# Side-chain changes in a minibinder against a Burkholderiales substrate-binding protein

Target sequence: MVGFRRPNGNVLSGDQNLSLPNGNVRRRLLTAGVAAVGARVAPAWSREADQATLRIGTTAVFLDNQLQLLDIWRADLQATLGQAVQFVQRRSYREIVELLLRGHIDAAWICGYPYVLNSNQLRLVAVPQYKGAPLYCSYLIVPDSDQKTKAITRLEDKVFAYSDPLSNSGFLIPRTELLARHEDPSTFFRKSFFTFAHRKVVQAVAAGLADGGAVDSYVWDTIIAQFPAWASGARKVWQSPEYGFPPLVARKEMPASTFDALNAALLQMHERNDGRMILGRLALDRFVNGTDSLYDGIRKLNQTAGASTLAAEADSMSAK

Starting binder, 63 residues: MKIFASVEDLIEFYAKESDNDDAKDLIYKYQEGSDEETKEVFKELREFIDNISDSILEKLKDE

Predicted complex (target, then binder):
């Protein structure tokens, strides 16, 4: 818990937090060969990031000790980078993306769906490797008492749990499965709702609130391995094709030296003792480089789905 | 009403429809409660859905 905050934005906007060496490095991109770059305009965010704590956004995760683990990871990154590091946690991907695009955080661990929606403004920093590949999928889960359901189309007029409107595994995939079978996700279920955590999808299905739910395979497999009581009462009945694993991304305006240092720190985690311990607690092999094309499958799902319409419907219901 | 933006919105909707004044308590238990408390909130909410949803939905459509 130490060293991790939910700032109101004051910490991110402080000028003294954006540069390790000097408070005035905003225009100090020593630019042999690019003298015209930034001659008149560097965004205020860019200058603050150069002088400030490196802020990394994340959403809720599945572990009871997530805040302790994030503090250990924060300390490891800070020691490796020689720069102050803070994790910034929000409930939803939308909140994290808004902070990221507005420059209130520098980087984030998000899924591929918000990445593809914003890929012209973001860079891939690194991608987790999970069980030998930088890939995961969506699982369909149902209560243990349901021994018949093997596909989402069997859940017509049932109660369904989604994770987050910007989740690939917890929203985009179940939506596109229905659309591919000529079903309308806005009317197919008797009731549906968003939990804003894959762990809560598991709980909702296991306790019988939802007749089915969509969950991140990495989260489900990790719950089964580390917290099997959470999944007691739910079972996996279907999985999607594989997609690019949720990446760490940065704003394109992140200074190149900061980006390269963060990339290297993540890629080298498996080579240092504290990094291996953190990776083990995260149930990840290591971080690897990724390319934009790793997310082409998600990009195609988005083109097919028009998923923003269903997410907008969920937002309008919240507003009443 | 078929799509809820959150579990909290679902709780508020069904608490209102069943004259249950404890929506804030149910939301607190969902958000902060033990595993057992969360399960009881989910079971109670499921009972609301099963017992009143079709008739309440028809009333909401008339508005």
């Amino acid at each position: 818990m130490v060293g991790f905050r939910r700032p109101n934005g004051n910490v991110l906007s402080g000028d003294q937090n954006l540069s390790l060496p000097n408070g005035n490095v905003r225009r100090r991109l020593l630019t042999a060969g690019v003298a015209a770059v930034g001659a008149r305009v560097a965004p205020a965010w860019s200058r603050e990031a150069d002088q400030a704590t490196l802020r990394i956004g994340t959403t809720a995760v599945f572990l009871d000790n997530q805040l302790q683990l994030l503090d250990i990871w924060r300390a490891d990154l800070q020691a490796t980078l020689g720069q102050a590091v803070q994790f910034v946690q929000r409930r939803s991907y939308r909140e994290i993306v808004e902070l990221l695009l507005r420059g209130h955080i520098d980087a984030a661990w998000i899924c591929g769906y918000p990445y593809v929606l914003n890929s012209n403004q973001l860079r891939l920093v690194a991608v987790p490797q999970y069980k030998g590949a930088p890939l995961y999928c969506s699982y369909l889960i149902v209560p243990d008492s349901d021994q018949k359901t093997k596909a989402i189309t069997r859940l017509e007029d049932k109660v369904f749990a989604y994770s987050d409107p910007l989740s690939n595994s917890g929203f985009l995939i179940p939506r596109t499965e229905l659309l591919a079978r000529h079903e309308d996700p806005s009317t197919f279920f008797r009731k549906s709702f968003f939990t804003f955590a894959h762990r809560k999808v598991v709980q909702a299905v296991a306790a019988g609130l939802a007749d089915g739910g969509a969950v991140d395979s990495y989260v489900w497999d990790t719950i089964i391995a580390q917290f099997p009581a959470w999944a007691s009462g739910a079972r996996k009945v279907w999985q999607s094709p594989e997609y690019g694993f949720p990446p760490l991304v940065a704003r394109k305006e992140m200074p190149a030296s900061t980006f390269d240092a963060l990339n290297a720190a993540l890629l080298q985690m498996h080579e240092r003792n504290d990094g291996r311990m953190i990776l083990g607690r995260l149930a990840l092999d290591r971080f690897v480089n990724g390319t934009d094309s790793l997310y082409d499958g998600i990009r195609k799902l988005n083109q097919t789905a028009g998923a923003s319409t269903l997410a907008a419907e969920a937002d309008s219901m919240s507003a009443k | 009403m078929k799509i809820f933006a959150s579990v909290e919105d679902l709780i508020e909707f069904y608490a209102k429809e069943s004259d249950n004044d404890d929506a804030k308590d149910l939301i607190y238990k969902y958000q902060e409660g033990s595993d057992e408390e969360t399960k009881e909130v989910f079971k109670e909410l499921r009972e609301f859905i099963d017992n009143i949803s079709d008739s309440i939905l028809e009333k909401l459509k008339d508005e």

The target is the substrate-binding protein of a phosphate/phosphite/phosphonate ABC transporter from Burkholderiales, or possibly one domain of it. All structures and effects here are predicted, and none rests on a binding measurement.

The binder's N-terminal segment pairs with the target strand spanning K191 to F194, while binder helix 3 lies against target Q203, A204, A207 and L209. Target R91, R190 and D211 add charges to the site. Each mutant is built on the best design so far and compared with it.

## E8R/R46H

Binder E8, in helix 1, forms a salt bridge with target R91. Binder R46, in helix 3, pairs with target D211 and both hydrogen-bonds to and rests on L209.

This mutant is likely to bind far less avidly than the starting design. No reliable complex emerges. Arginine would face a like charge and histidine is short and mostly neutral, so either change could break a salt bridge.

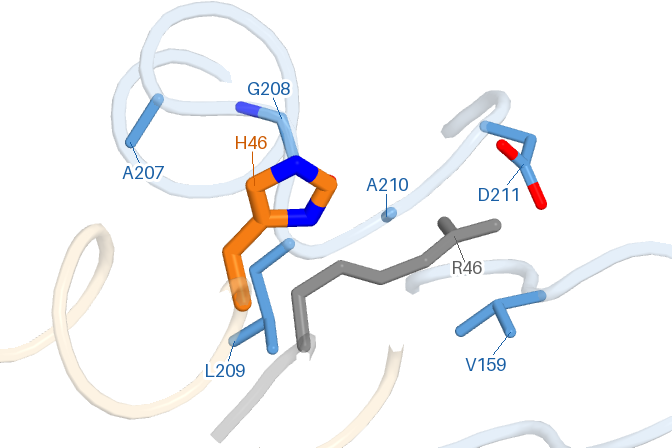
R46H near target L209 and D211, with the old side chain gray, the new one orange and target residues blue. Here and below, any dashes link polar atoms that lie close in one sampled model; some don't hold up in repeat predictions, and the text doesn't count them.

## E12F/I49F

Binder E12, in helix 1, has no lasting target contact. I49, in helix 3, hydrogen-bonds through its backbone to target R190.

The mutant is predicted to engage the target less strongly. F12 finds no partner, and F49 trades the hydrogen bond for packing against target L209. The added aromatic bulk apparently fails to compensate.

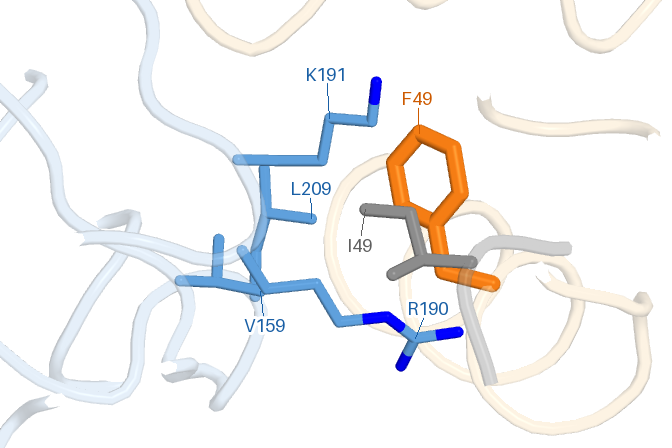
I49F beside target R190, K191 and L209.

## E8D/Y30F

Binder E8 pairs with target R91. Y30, in helix 2, lies against target K200 and shares a backbone hydrogen bond with it.

Following these changes, the binder is expected to bind much less tightly, and its placement becomes uncertain. Aspartate keeps the charge but may not reach R91, while phenylalanine lacks a potentially useful hydroxyl. Their effects cannot be separated.

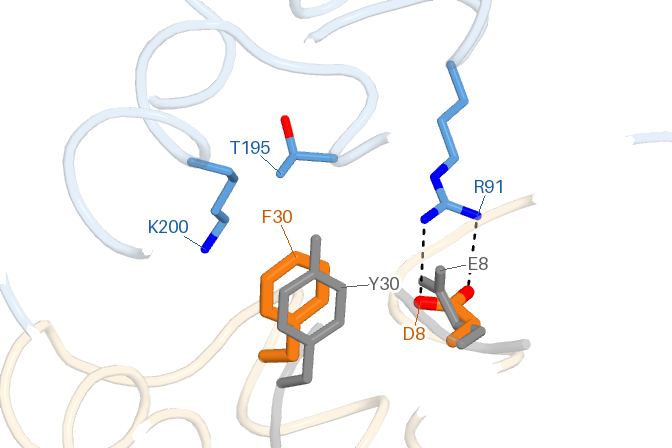
Y30F and E8D with target R91, T195 and K200.

## K2Q/A5F

Both positions are in the binder's N-terminal loop. K2 hydrogen-bonds to the target backbone at T187 and S192, and A5 grazes target F194, F196 and S318.

The mutant performs worse in the prediction, and the binder shifts. F5 gains a backbone hydrogen bond with target F194, but Q2 has no steady contact and binder M1 releases target K191. The end of the strand pairing seems to loosen.

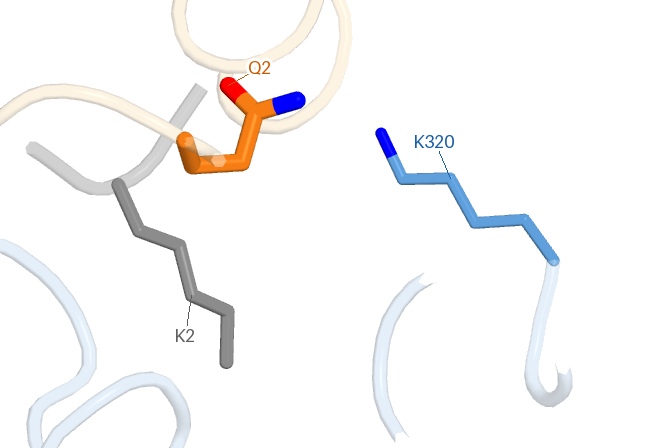
K2Q near target K320, with the old binder overlaid on the new pose.

## D35I/K39T

In binder helix 3, D35 only brushes target R199, Q203 and W230, while K39 rests on target A207.

Predicted binding moves upward, and this mutant becomes the best design so far. I35 packs against target W230, and T39 keeps the A207 contact. Binder Y30 also gains a hydrogen bond to the target T195 backbone, although binder R46 now sits near the like charge of target R190. A nonpolar side chain against the tryptophan ring plausibly helps, but K39T may contribute.

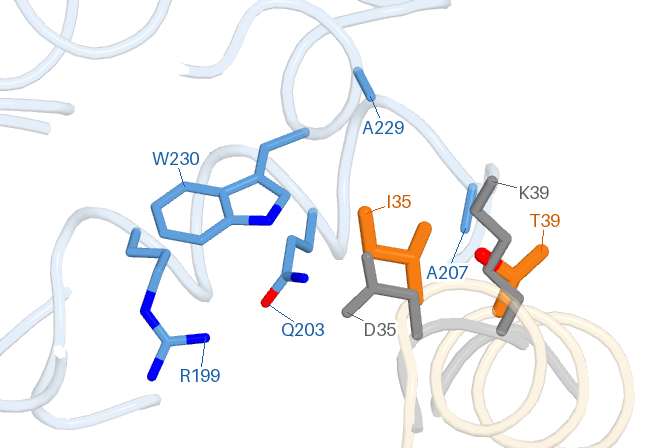
D35I and K39T facing target A207, A229 and W230.

## L10F/L45A

Binder L10, in helix 1, now lightly touches target F193 and L209. L45, in helix 3, packs against target L209.

The pair is predicted to reduce affinity sharply. F10 has no steady contact, A45 hardly reaches L209, and the binder's N-terminus loses contacts with target S186, T187 and K191. Enlarging one leucine and trimming the other may disturb how the helices support that segment.

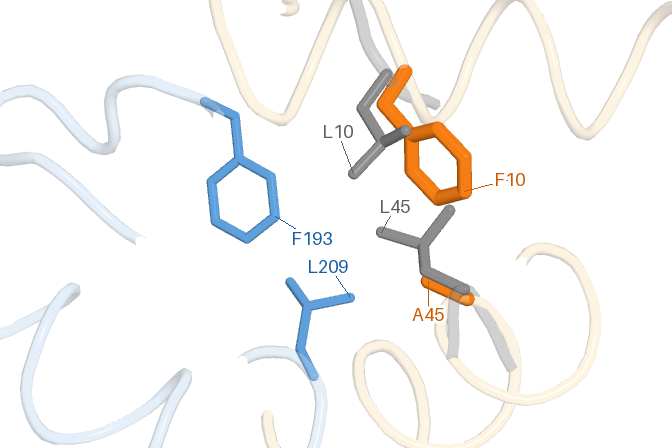
L45A and L10F with target F193 and L209.

## A5N/I35D

Binder A5 now rests on target M317, and I35 lies against target W230.

The mutant is likely to bind far less avidly than the best design so far. N5 keeps the M317 contact. D35 forms a salt bridge with target R199 and hydrogen bonds with Q203 and W230, while binder D50 loses its salt bridge to target R190. The new polar contacts may not repay the cost of stripping water from aspartate, consistent with the earlier gain that accompanied isoleucine.

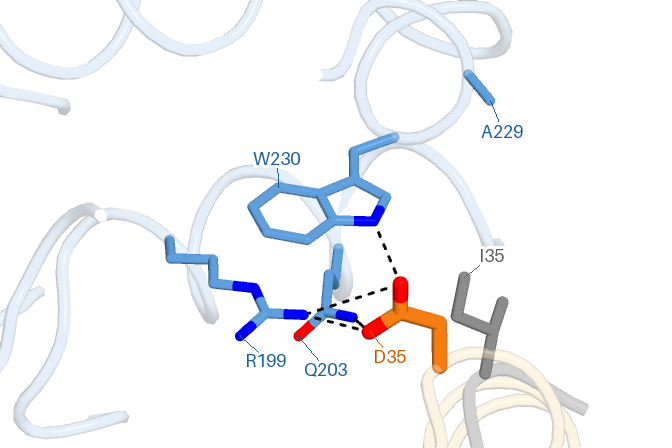
I35D among target R199, Q203, A229 and W230.

## S6I/D50Q

Binder S6, just before helix 1, skims target R91, F193, F194 and F196. D50, in helix 3, pairs with target R190.

Modelled engagement is much weaker. I6 packs against target F196, but the binder shifts, Q50 has no partner, and binder K2 loses its backbone pairing with target S192. The lost salt bridge and the displaced N-terminus are both plausible causes.

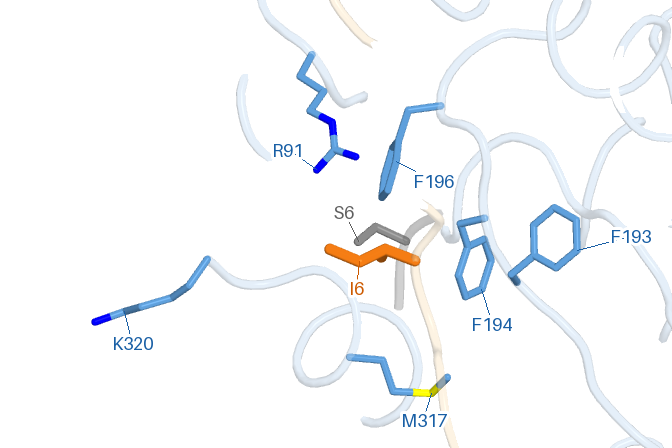
S6I beside target R91, F193, F194 and F196.

## D9E/F42I

Binder D9, in helix 1, makes no sustained target contact. F42, in helix 3, covers target Q203, A204, A207 and L209.

After these changes, the binder is expected to hold much less tightly. E9 remains unpartnered, I42 misses A204, and binder Y30, I35 and L45 lose their respective contacts with target T195, W230 and L209. Isoleucine probably cannot fill the space that the ring occupies against the target's small alanines.

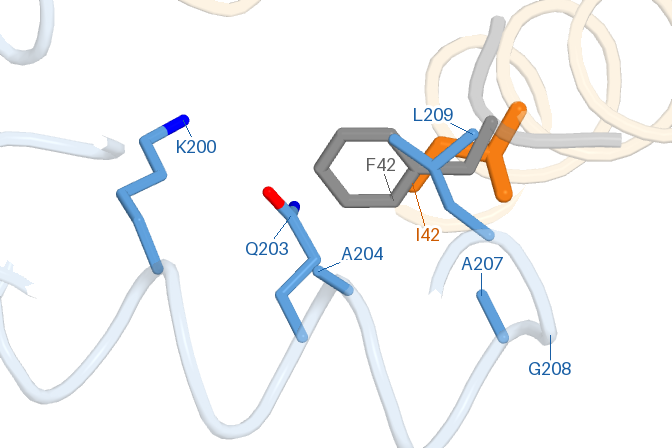
F42I against target Q203, A204, A207 and L209.

## K2R/L45Y

Binder K2 bonds to the target backbone at T187 and S192, and L45 sits against target L209.

The mutant performs far worse in the prediction, with no dependable bound arrangement. Arginine preserves charge but changes hydrogen-bond geometry, and tyrosine may crowd the space beside L209. Either could be responsible.

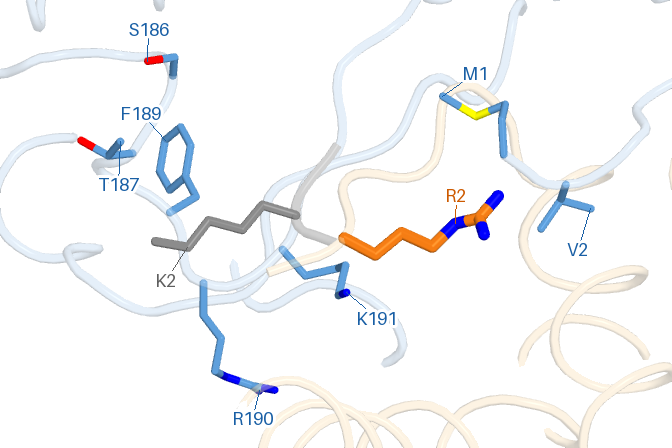
K2R near target S186, T187, R190 and K191.

## K2Y/Q31V

Binder K2 contacts target T187 and S192. Q31, in helix 2, is in marginal contact with target R91 and K200.

The predicted direction for binding is downward. Y2 keeps the S192 pairing and packs against target K191, and V31 gains a backbone hydrogen bond with K200. However, the T187 bond disappears, and binder M1 and I3 release target K191 and S186. Lysine may seat the N-terminus better than an aromatic ring does.

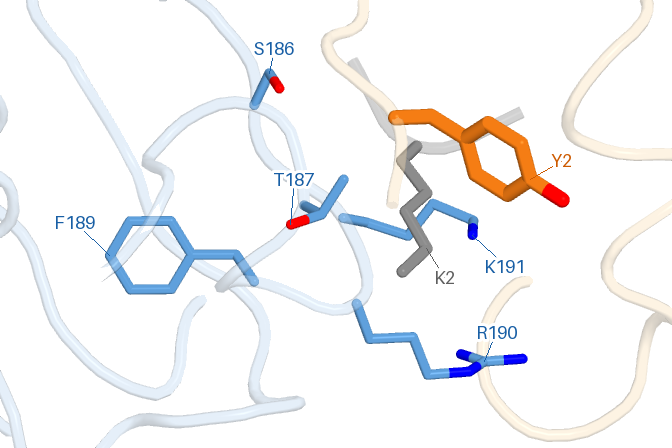
K2Y near target S186, T187 and K191.

## A5K/E32D

Binder A5 packs against target M317, while E32, in helix 2, has no regular partner on the target.

The pair is predicted to be roughly neutral for affinity and is not carried forward. K5 still touches M317, and D32 stays free of the target. Position 5 apparently has room for a long, flexible side chain.

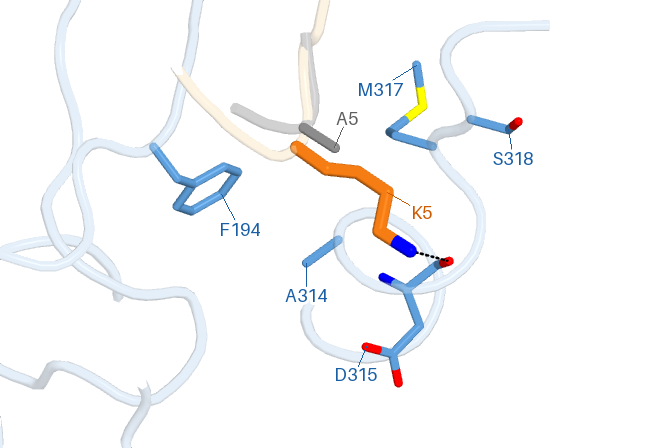
A5K near target F194, M317 and S318.

## K2D/R46K

Binder K2 bonds to target T187 and S192. R46 lies near target R190, pairs with D211, and packs against L209 while hydrogen-bonding to its backbone.

The mutant is likely to bind far less avidly. The binder shifts, D2 only grazes the target, and K46 touches target G208 and L209 without the salt bridge or hydrogen bond. Positive charge alone seems insufficient at position 46, where arginine's broad guanidinium group can serve several partners, though the charge reversal at position 2 may matter as much.

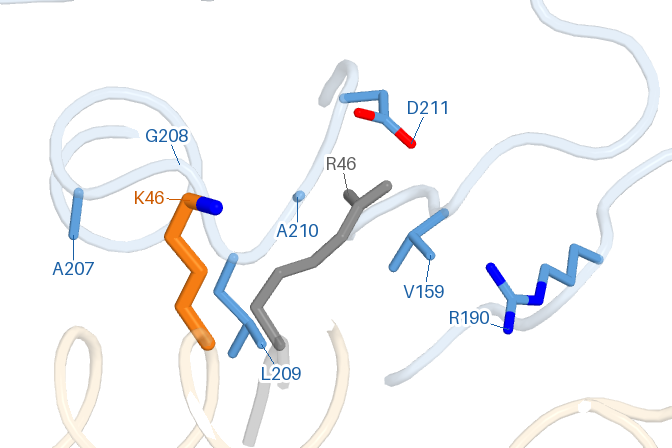
R46K beside target G208, L209 and D211.

## S6D/D50N

Binder S6 sits loosely by target R91 and F196, and D50 forms a salt bridge with target R190.

The mutant is predicted to engage much less strongly. D6 pairs with R91 and touches F196, and binder D54 picks up R190, but N50 has no steady contact and the N-terminus releases target S186, T187 and K191. As with S6I/D50Q, neutralizing position 50 and enlarging position 6 are both possible causes.

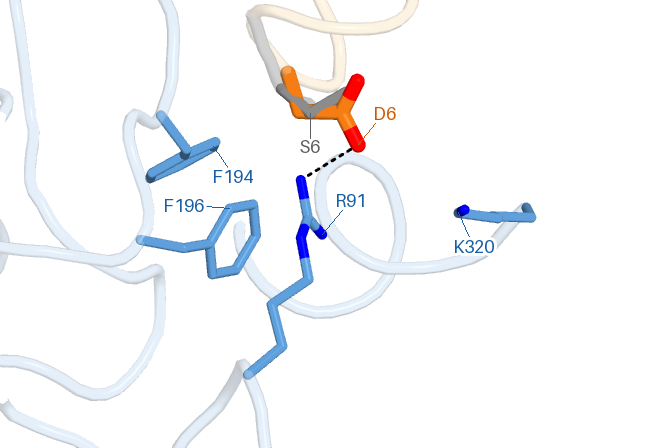
S6D with target R91, F194 and F196.

## A5N/L10I

Binder A5 rests on target M317, and L10 makes only glancing contact with target F193 and L209.

Following these changes, the binder is expected to bind more tightly, making this the best design so far. I10 packs against F193, while N5 leaves M317 and brushes target F194 and F196. Binder I3 and L45 lose their packing against target M317 and L209, respectively. Isoleucine's branched shape may suit F193 better. A5N also appeared in the much poorer A5N/I35D mutant, which points toward L10I here and I35D there without isolating either.

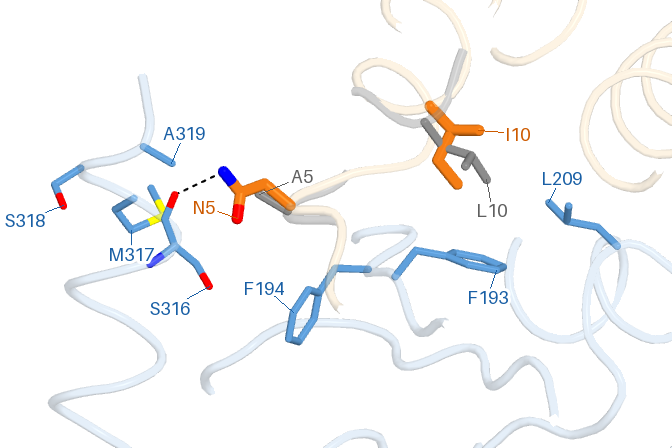
A5N and L10I with target F193, F194, L209 and M317.

## I3E/D22R

Binder I3, in the N-terminal loop, packs against target S186. D22, in a later loop, makes no stable target contact.

In the prediction, this mutant performs on par with the best design so far and is not kept. E3 forms a salt bridge with target R175, R22 finds no partner, and binder V7 loses its packing against target T195. The new charge pair may simply offset the lost packing.

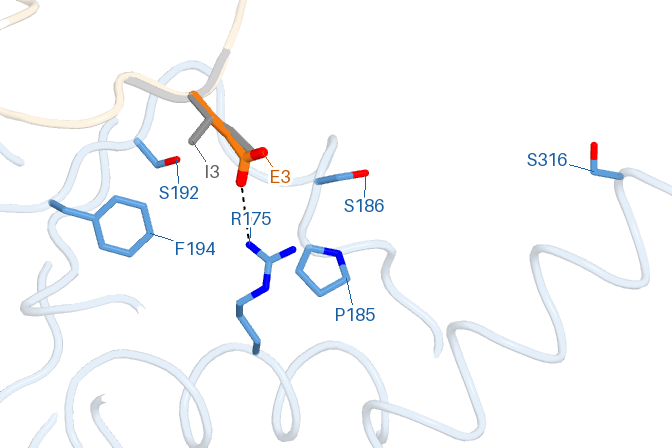
I3E near target R175 and S186.

## The final design and the target's preferences

The best design overall is A5N/L10I/D35I/K39T. It is predicted to bind better than the starting design, with a confidently modelled interface.

Final sequence: MKIFNSVEDIIEFYAKESDNDDAKDLIYKYQEGSIEETTEVFKELREFIDNISDSILEKLKDE

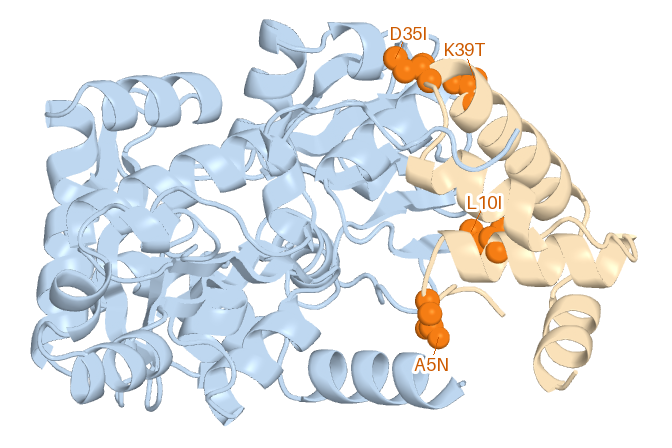
The final complex, with the target pale blue, the binder pale orange and side chains that differ from the start as orange spheres.

The predictions favor a binder whose K2, F4 and V7 lie along target S192 to F194, with backbone pairing at K2, F4 and V7 and lysine reaching target T187. They also favor fitted nonpolar side chains: isoleucine at binder position 10 against target F193, isoleucine at 35 against W230, and phenylalanine at 42 over A204, A207 and L209. Threonine at 39 suffices against target A207, and binder Y30 rests on target K200.

The favored charge pairs join binder E8, R46 and D50 to target R91, D211 and R190, respectively. Binder positions 3 and 5 appear more tolerant.

Changes to avoid include replacing binder K2, shortening E8, R46 or F42, neutralizing D50, returning aspartate to position 35, and making L45 much smaller or larger. New contacts did not rescue mutants that loosened the N-terminus. Because every mutant combines changes, these preferences for individual positions remain inferences.